Researcher: This site poses a mixed chemical problem. A greasy strand surface needs covering, but it is fringed by charged side chains, serines and exposed backbone that want polar partners. The target is the serralysin C-terminal domain-containing protein (peptidase M10 family) from Sphingomonas sp. NBWT7, and the binder is a 93-residue minibinder.
Target sequence: MNGGSGNDTLLSSSGGGITRGGDGNDTIRGYGLVLGDAGSDTFVYDATSSYSGATIGDFTRGEDKMDLSALDIDYNNLSFIRAENYLVVFVVDDAGNYTGQGFAAKDVPFLLESDFLF
Starting binder sequence: DYTLTLKLTYPLPPISEKGASPEEKKEIRIYNKKLKDPKFRAKTLKSLEKFLINFFILNGMKPKKAKKRTPRILKKLEKKGGSLTVKINLKNQ

Predicted complex (target, then binder):
Amino acid sequence: MNGGSGNDTLLSSSGGGITRGGDGNDTIRGYGLVLGDAGSDTFVYDATSSYSGATIGDFTRGEDKMDLSALDIDYNNLSFIRAENYLVVFVVDDAGNYTGQGFAAKDVPFLLESDFLF
Amino acid sequence: DYTLTLKLTYPLPPISEKGASPEEKKEIRIYNKKLKDPKFRAKTLKSLEKFLINFFILNGMKPKKAKKRTPRILKKLEKKGGSLTVKINLKNQ
């Protein structure tokens, strides 16, 4: 799935596969491998479960955002580990329980509060 | 049979403030403080345990074995200063 040029809103219709925003400032929802390509892109996560969420292959800190506003959480609800070359982000509730929500960013060393929308 | 190999790193190393803008330095300090916070670390380890149990089960490990092995893996990860390569032999079904 490719958005092409322009500011697009994309929704992956299936688990797996590749979703690309293309040029422009895109809003992308999906599972599997997700690429924003050029521009200031927003990767939206509203899945209710699973370590099998999206993998962002080209997140650019300072340019792109991860939109978690649908989850009603803040930065304190995020935990980070590294698995191979992926930064894995866990969503945990206020008691520290894993909610089943998570995603990964390839070749990203860290994420700061301003990399997210809450 | 196949081998599942996974390199895990936790806790992540702190971030240097060198060269960062004043706004970015504030965020880096929040991130680094979060890494040192015992409550945050306890939450992360609890969550990582559940994640790893599910990951191993989905890759063919029996549930009892996953629940037994995962606390050992996390203890070893902590002892080794936060980096551990895990190799698990799984039977082909």
């Amino acid at each position: 799935m490719n958005g092409g040029s322009g500011n697009d809103t994309l929704l992956s219709s299936s688990g797996g596969g590749i979703t690309r925003g293309g040029d422009g400032n895109d809003t992308i929802r999906g599972y599997g491998l997700v690429l924003g390509d050029a521009g200031s892109d927003t990767f939206v996560y509203d899945a209710t479960s699973s370590y099998s969420g999206a993998t962002i292959g080209d997140f650019t800190r300072g340019e792109d955002k991860m939109d978690l506003s649908a989850l009603d959480i803040d930065y304190n609800n995020l935990s980070f580990i590294r698995a191979e070359n992926y930064l894995v982000v866990f969503v945990v509730d206020d008691a520290g329980n894993y909610t089943g929500q998570g995603f990964a960013a390839k070749d990203v060393p860290f994420l700061l509060e301003s990399d997210f929308l809450f | 049979d196949y081998t599942l190999t996974l390199k895990l790193t936790y806790p992540l190393p702190p971030i240097s403030e060198k060269g960062a803008s004043p706004e970015e330095k504030k965020e880096i300090r929040i991130y680094n403080k979060k890494l040192k916070d015992p409550k945050f670390r306890a939450k992360t380890l609890k969550s990582l345990e559940k994640f790893l149990i599910n990951f191993f089960i989905l890759n063919g490990m029996k549930p009892k074995k996953a629940k037994k092995r995962t606390p050992r893996i996390l203890k070893k990860l902590e002892k080794k200063g936060g980096s551990l390569t895990v190799k698990i032999n799984l039977k082909n079904q």
How does the starting binder meet that surface?

Modeller: Every structure and every shift in binding here is computed, not measured. In the model, binder strand 1 pairs backbone to backbone with the target's Arg82 and Glu84. Leu12, Leu48 and Phe51 cover the target's greasy strands, including Ile81 and Phe90. On helix 1, Tyr31 meets the target's Phe80, Phe110 and Leu112, while Glu24 and Glu27 reach its Arg61 and Ser114. Helix 2 adds polar contacts through Lys43, Thr44 and Ser47.

Researcher: Quick sanity check on p.Glu27Leu, p.Ile28Val and p.Lys46Glu together: gain, loss or wash?

Modeller: Loss, by prediction, and a plain one; the starting binder stays the current lead. Glu27, on helix 1, hydrogen-bonds to the target's Ser114 and touches Leu112, which Ile28 also covers. Lys46, on helix 2, has no steady partner. The mutant's placement is too uncertain to read new contacts. One likely factor is that Leu27 has no polar group to offer Ser114, but the three substitutions can't be separated.

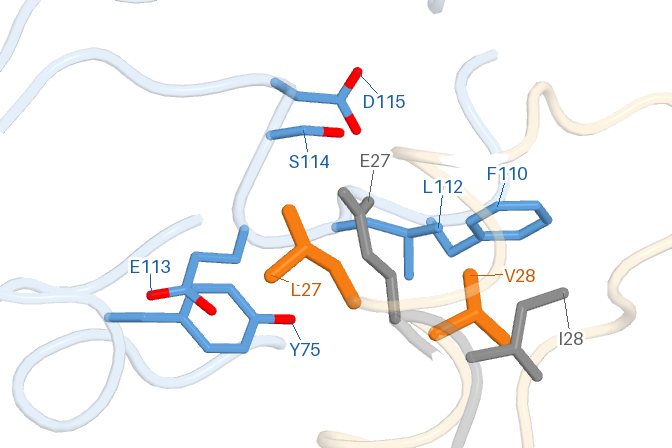
p.Glu27Leu and p.Ile28Val laid onto the earlier pose, near target Tyr75, Phe110, Leu112 and Ser114; old side chains are gray, new ones orange and the target's blue. Throughout, dashed lines are the polar contacts of just the one model drawn; some don't hold up in repeat predictions, and the text doesn't count them.

Researcher: If the p.Glu24Ala, p.Glu27Tyr and p.Leu48Ile mutant were made, would it lose grip on the target?

Modeller: Yes, its grip is predicted to loosen, plainly, and the current lead is unchanged. Before the change, Glu24 forms a salt bridge with the target's Arg61, Glu27 holds Ser114, and Leu48 on helix 2 covers Ile81 and Phe90. The model finds no dependable position for the mutant, so the contacts don't show which substitution does the harm.

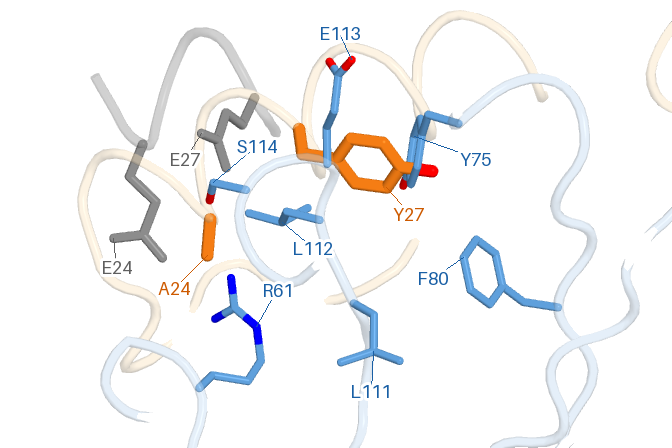
p.Glu24Ala and p.Glu27Tyr laid onto the earlier pose, with target Arg61, Leu112 and Ser114 among the residues drawn.

Researcher: Do p.Leu8Asp and p.Leu12Asp weaken or strengthen the binder's grip?

Modeller: They weaken it, with a large predicted loss, so neither is kept. Leu8, on strand 1, only grazes the target's Arg82 and Ala83. Leu12, in the loop that follows, lies against Phe80, Ile81 and Arg82. The mutant has no trustworthy pose. Putting a negative charge against the greasy Phe80 and Ile81 is probably costly, though the pair was changed together.

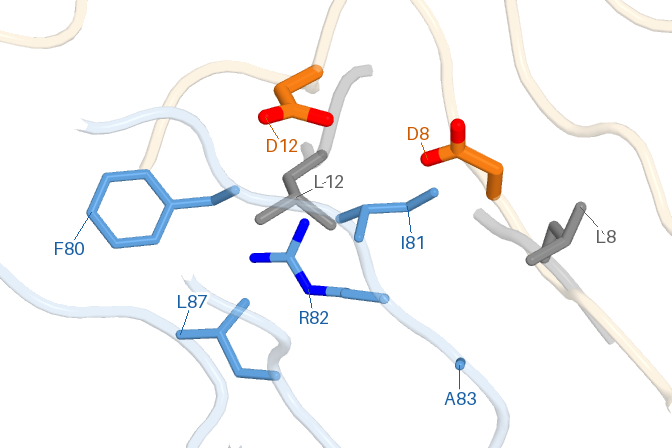
p.Leu8Asp and p.Leu12Asp, near target Phe80, Ile81, Arg82, Ala83 and Leu87.

Researcher: Quick check on p.Leu12Ile with p.Ser47Thr: gain, loss or wash?

Modeller: A large predicted loss; the current lead stands. Leu12 covers the target's Phe80, Ile81 and Arg82. Ser47, on helix 2, touches Tyr98 and hydrogen-bonds to the backbone of Gly96. Both replacements are conservative, yet the model can't place the mutant with confidence. The contacts don't explain so large a drop.

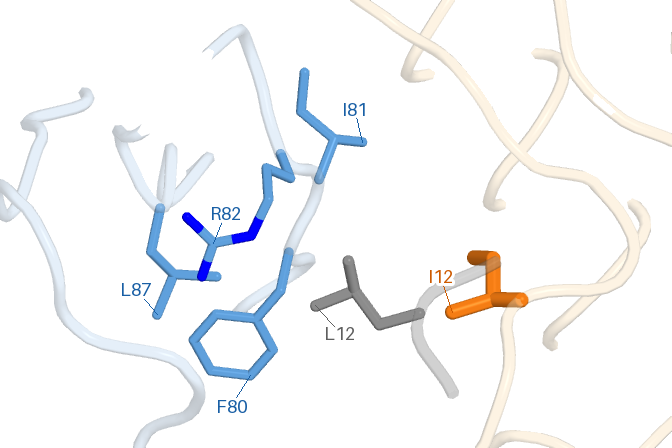
p.Leu12Ile laid onto the earlier pose, near target Phe80, Ile81, Arg82 and Leu87.

Researcher: Would p.Ile15Val, p.Glu24Arg and p.Lys43Arg together cost the binder its grip?

Modeller: No, its grip is predicted to tighten, a plain gain, and all three substitutions carry forward into the current lead. In its loop, Val15 keeps the contact with the target's Phe110. Arg24 gives up the salt bridge and sits near Arg61, a like charge, but now rests on Leu112. Arg43, on helix 2, still touches Gly96 but drops Lys43's hydrogen bond to the backbone of Asp94. Elsewhere, Lys34 reaches Phe80 and Ser47 reaches Phe90. These mixed changes don't say which substitution helps.

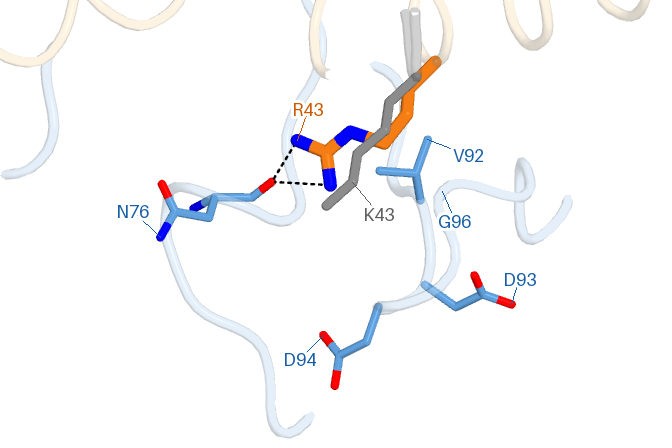
p.Lys43Arg beside target Asn76, Val92, Asp93, Asp94 and Gly96.

Researcher: Is the grip weakened or strengthened by p.Lys7Pro and p.Tyr31Thr?

Modeller: Weakened, and the predicted loss is large; both are dropped. Lys7, on strand 1, makes backbone hydrogen bonds to the target's Glu84, whereas Pro7 merely touches it. On helix 1, Thr31 keeps Phe110 and Leu112 but loses Phe80. Contacts from Tyr10 to Ile81, Ile30 to Tyr75 and Lys34 to Phe80 vanish too. New hydrogen bonds from Arg24 to Ser114 and from Lys46 to the backbone of Ala95 don't make up for it. Proline has no backbone N–H to give, which may contribute, but the small Thr31 is there as well.

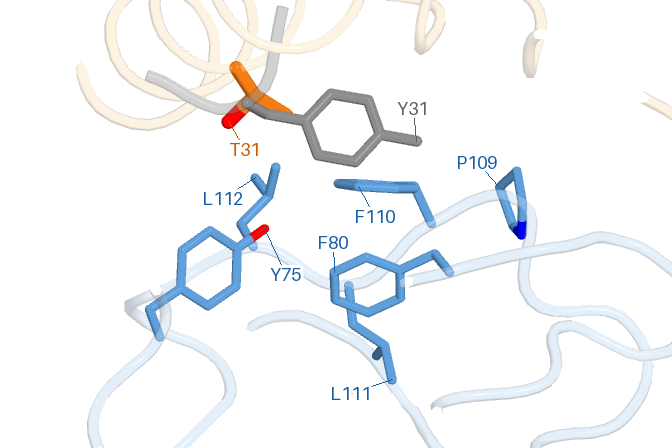
p.Tyr31Thr near target Phe80, Phe110 and Leu112.

Researcher: Gain, loss or wash for p.Leu6Met plus p.Glu27Lys?

Modeller: Loss, predicted to be large, and the current lead stays put. Leu6, on strand 1, has only slight contact with the target's Ala83 and Glu84. Glu27 does more: it touches Leu112 and Ser114 and hydrogen-bonds to Ser114, including its backbone. No reliable arrangement emerges for the mutant. Reversing the charge at position 27 is a plausible cause, but p.Leu6Met is not ruled out.

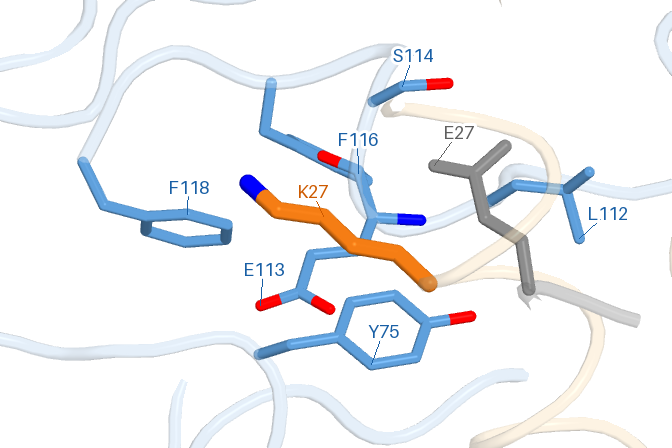
p.Glu27Lys laid onto the earlier pose, with target Leu112, Glu113 and Ser114 among the residues drawn.

Researcher: If p.Thr9Asn were made alone, would the binder lose its hold?

Modeller: No, its grip is predicted to stay about the same, and Thr9 remains in the current lead. On strand 1, Asn9 keeps the backbone-to-backbone hydrogen bond with the target's Arg82, though Thr9's side-chain contact with that residue goes. The surviving backbone bond probably matters more here than the side chain.

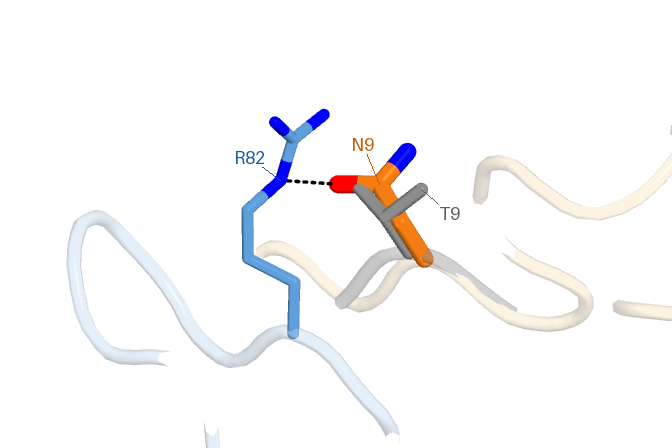
p.Thr9Asn beside target Arg82.

Researcher: What do p.Tyr31Gln, p.Ser47Glu and p.Phe51Lys do together, weaken the grip or strengthen it?

Modeller: They weaken it, by a large predicted margin, and none is adopted. Tyr31 covers the target's Phe80, Phe110 and Leu112. On helix 2, Ser47 touches Phe90 and Tyr98, and Phe51 also meets Phe90. With the triple mutant, the model gives no pose worth interpreting. Replacing two aromatic side chains with polar ones likely strips greasy cover from the site, but the share owed to each substitution is unknown.

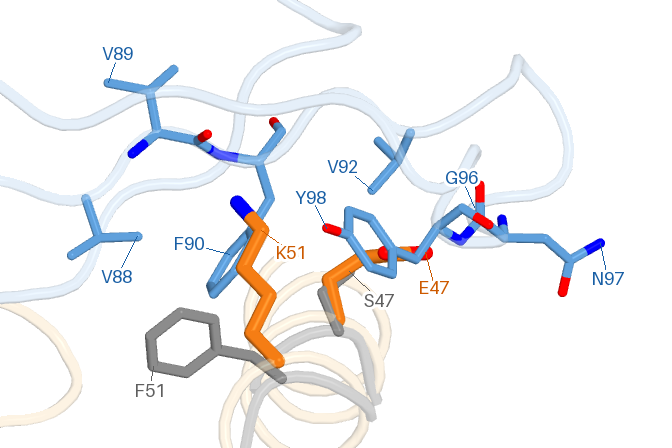
p.Ser47Glu and p.Phe51Lys laid onto the earlier pose, near target Phe90, Val92 and Tyr98.

Researcher: Sanity check on p.Lys7Glu and p.Leu48Gln: gain, loss or wash?

Modeller: Loss, again predicted to be large; the current lead is retained. Lys7 contributes backbone hydrogen bonds to the target's Glu84, and Leu48 covers Ile81 and Phe90. The mutant's pose is too doubtful to show what replaces them. Polar Gln48 probably suits those two greasy residues less well than leucine, though Lys7 changes at the same time.

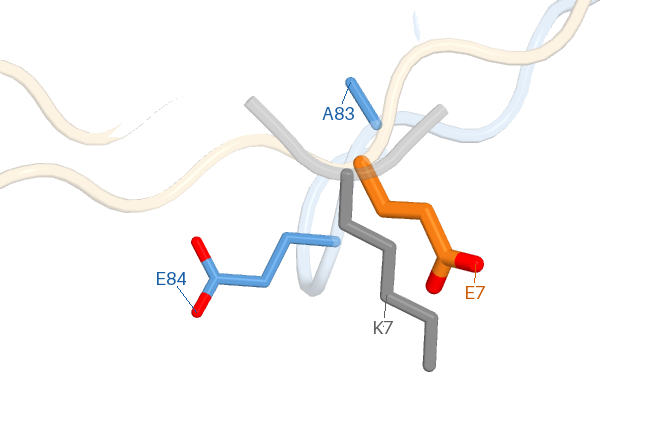
p.Lys7Glu beside target Ala83 and Glu84.

Researcher: Would p.Val15Trp, on its own, loosen the binder's grip?

Modeller: Yes, it is predicted to loosen it greatly, so Val15 stays. Val15 makes a compact contact with the target's Phe110. Trp15 instead lands on Arg82, Asn85, Asp107, Val108 and Pro109, and the whole binder shifts. Lys7 loses its backbone hydrogen bond to Glu84, Thr9 its side-chain contact with Arg82, and Tyr10 its contact with Ile81. The simplest inference is that tryptophan is too big for this loop position.

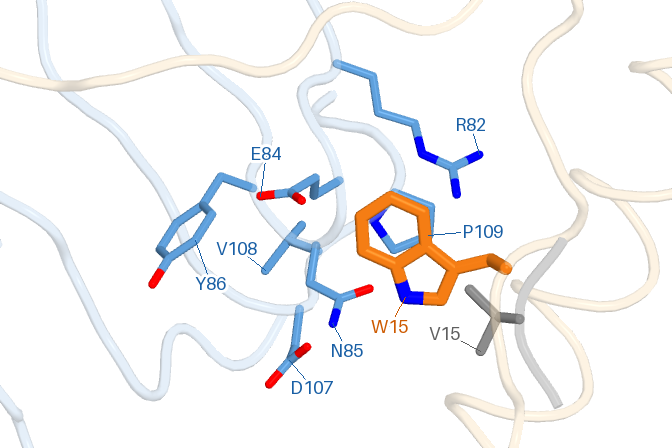
p.Val15Trp with the old binder laid onto the new pose, near target Arg82, Asn85, Asp107, Val108 and Pro109.

Researcher: Does pairing p.Lys46Glu with p.Leu48Gln strengthen the grip or weaken it?

Modeller: It weakens it, a plain predicted loss, and the current lead keeps both original residues. On helix 2, Lys46 hydrogen-bonds to the target's Asn97, while Glu46 finds no steady partner. Gln48 still touches Phe90 but not Ile81. Nearby, Leu12 also loses Ile81, and Thr44 loses its contact and hydrogen bond with Ser79. A polar side chain at 48 may cover the greasy surface poorly, but the charge reversal at 46 is tied up in the same result.

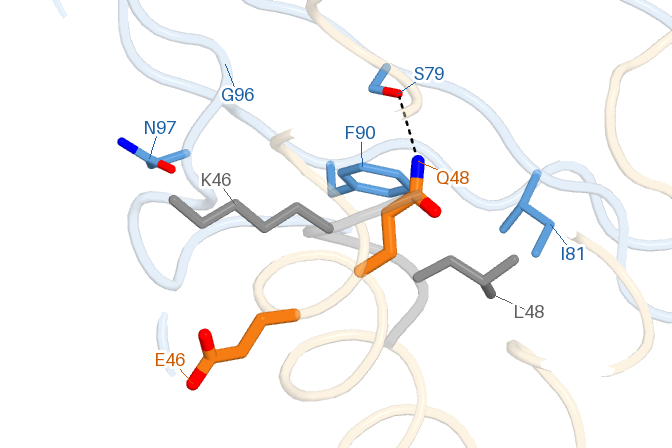
p.Lys46Glu and p.Leu48Gln, near target Ser79, Ile81, Phe90 and Asn97.

Researcher: And p.Phe40Tyr alone: gain, loss or wash?

Modeller: Gain, a plain one by prediction, and Tyr40 joins the current lead. Phe40, on helix 2, rests against the target's Ser79. Tyr40 keeps that contact and its side chain adds a hydrogen bond to the backbone of Phe80. Lys50 loses its contact with Tyr98, evidently at little cost. The added hydroxyl likely helps because it brings polarity without giving up the aromatic ring.

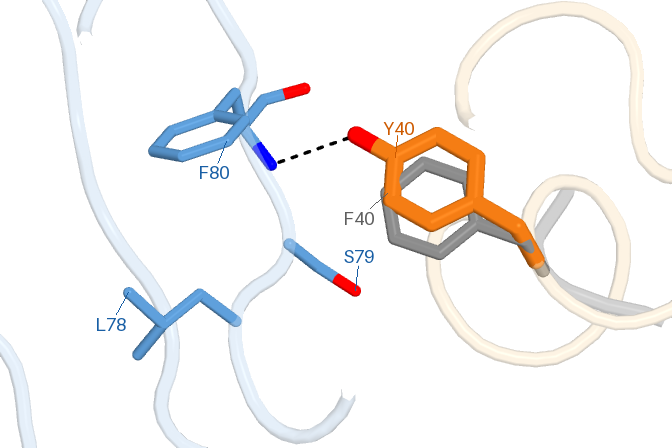
p.Phe40Tyr near target Leu78, Ser79 and Phe80.

Researcher: If p.Ser47Glu and p.Lys76Glu were made together, would the binder lose grip?

Modeller: No, its grip is predicted to tighten, plainly, and both substitutions enter the current lead. Glu47 keeps the target's Phe90 and trades Tyr98 for Val92. Position 76, on helix 3, has no steady target contact before or after. Around them, Arg43 gains hydrogen bonds to Ser79 and the backbone of Leu78 while leaving Gly96, Phe51 gains Ala83, and Lys46 loses its bond to Asn97. The contact changes lie around helix 2, but the two substitutions were never separated.

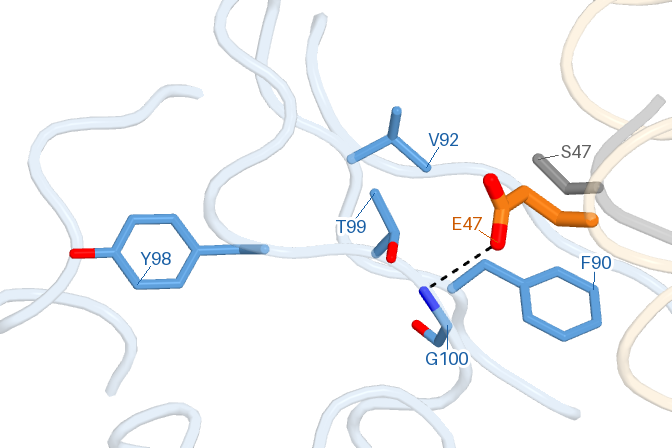
p.Ser47Glu near target Phe90, Val92 and Tyr98.

Researcher: Do p.Lys7Tyr, p.Tyr31Met and p.Lys50His weaken or strengthen the hold?

Modeller: They weaken it, with a large predicted loss, and all three are left out. Tyr7 preserves both backbone hydrogen bonds to the target's Glu84. Met31 keeps Phe80 and Leu112 but loses Phe110. His50, on helix 2, swaps a glancing contact with Thr99 for one with Tyr98. Leu12 gains Leu87, while Phe51 loses Ala83. Losing the aromatic ring at 31 may matter, but these modest contact changes don't fully account for the drop.

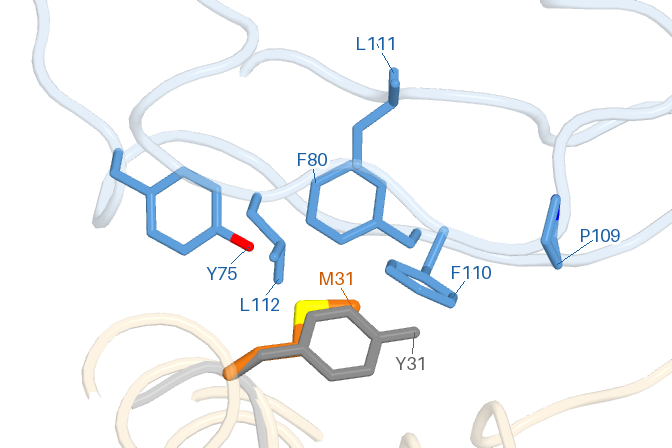
p.Tyr31Met near target Phe80, Phe110 and Leu112.

Researcher: p.Leu8Tyr with p.Thr9Trp: gain, loss or wash?

Modeller: Loss, and a large one by prediction; the current lead keeps Leu8 and Thr9. On strand 1, Tyr8 still touches the target's Ala83 and Trp9 still touches Arg82, but the backbone hydrogen bond between residue 9 and Arg82 disappears. Tyr10 loses Ile81, Ile28 loses Leu112, and Glu47 exchanges Val92 for Tyr98. Two much bulkier side chains side by side probably disturb the strand, though neither can be blamed alone.

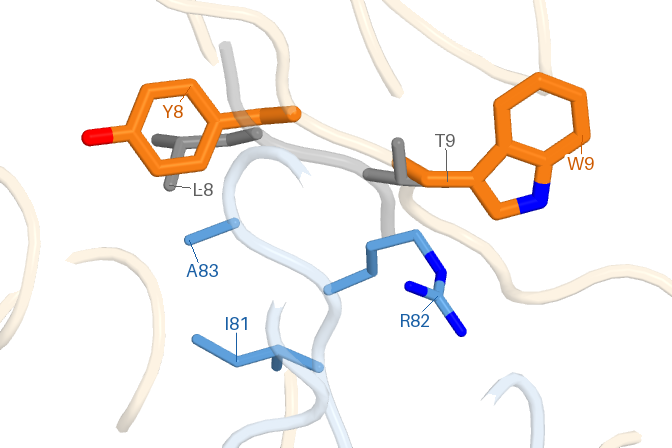
p.Leu8Tyr and p.Thr9Trp near target Ile81, Arg82 and Ala83.

Researcher: Would p.Glu47Pro alone cost the binder any grip?

Modeller: Yes, its grip is predicted to loosen, plainly, so Glu47 stays. Pro47 still touches the target's Phe90 but exchanges Val92 for Tyr98. That small swap explains little by itself. Proline generally fits poorly within a helix, which is a likely reason at this helix 2 position.

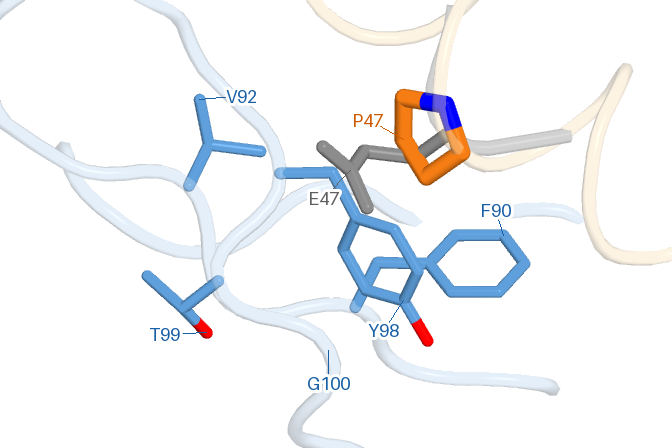
p.Glu47Pro near target Phe90, Val92 and Tyr98.

Researcher: Which binder is the overall best, then?

Modeller: It is the current lead as it now stands: the starting binder plus p.Ile15Val, p.Glu24Arg, p.Phe40Tyr, p.Lys43Arg, p.Ser47Glu and p.Lys76Glu. It is predicted to bind far better than the start, with a confidently modelled interface.
Final binder sequence: DYTLTLKLTYPLPPVSEKGASPERKKEIRIYNKKLKDPKYRARTLKELEKFLINFFILNGMKPKKAKKRTPRILKELEKKGGSLTVKINLKNQ

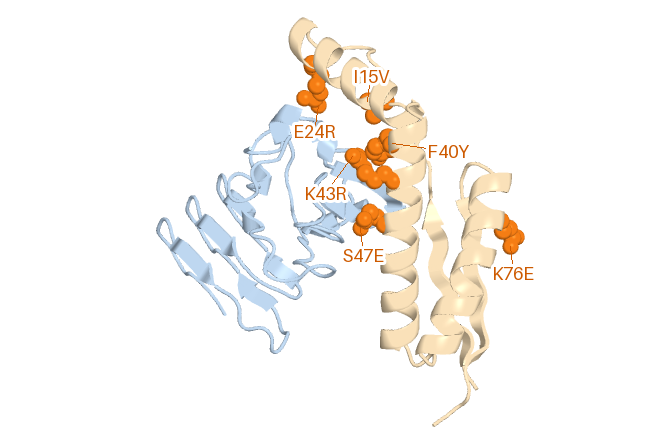
The whole final complex, with the target pale blue, the binder pale orange and the side chains that differ from the start shown as orange spheres.

Researcher: What does this target want from a binder?

Modeller: The predictions favor a greasy centre with a polar rim. Leucine at 12 and 48 and aromatics at 31 and 51 cover the target's Phe80, Ile81, Phe90 and the Phe110–Leu112 loop. Every replacement tried at those four positions came in a losing mutant, though always alongside other changes, so the evidence is suggestive.

On strand 1, the backbone pairing with Arg82 and Glu84 looks worth protecting. Asn9 keeps its part of it and is neutral; the losing mutants with Pro7 or Trp9 break some of it. Keeping it isn't enough, as the Tyr7 mutant shows.

On the rim, Glu27 serves Ser114, and each mutant that replaced it, always in company, did worse. Tyrosine at 40 is the clearest gain, since it was tested alone. Arginine at 43 and glutamate at 47 sit in winning combinations, but Glu47 also appeared in a losing one, so it depends on its neighbours or companions. Arg24 shows that the salt bridge to Arg61 is dispensable in at least one combination.

The firmest warnings come from substitutions tested alone: avoid tryptophan at 15, where a small greasy side chain is favored, and proline at 47. More tentatively, avoid acidic or polar side chains at 12 and 48, and bulky ones at 8 and 9 together.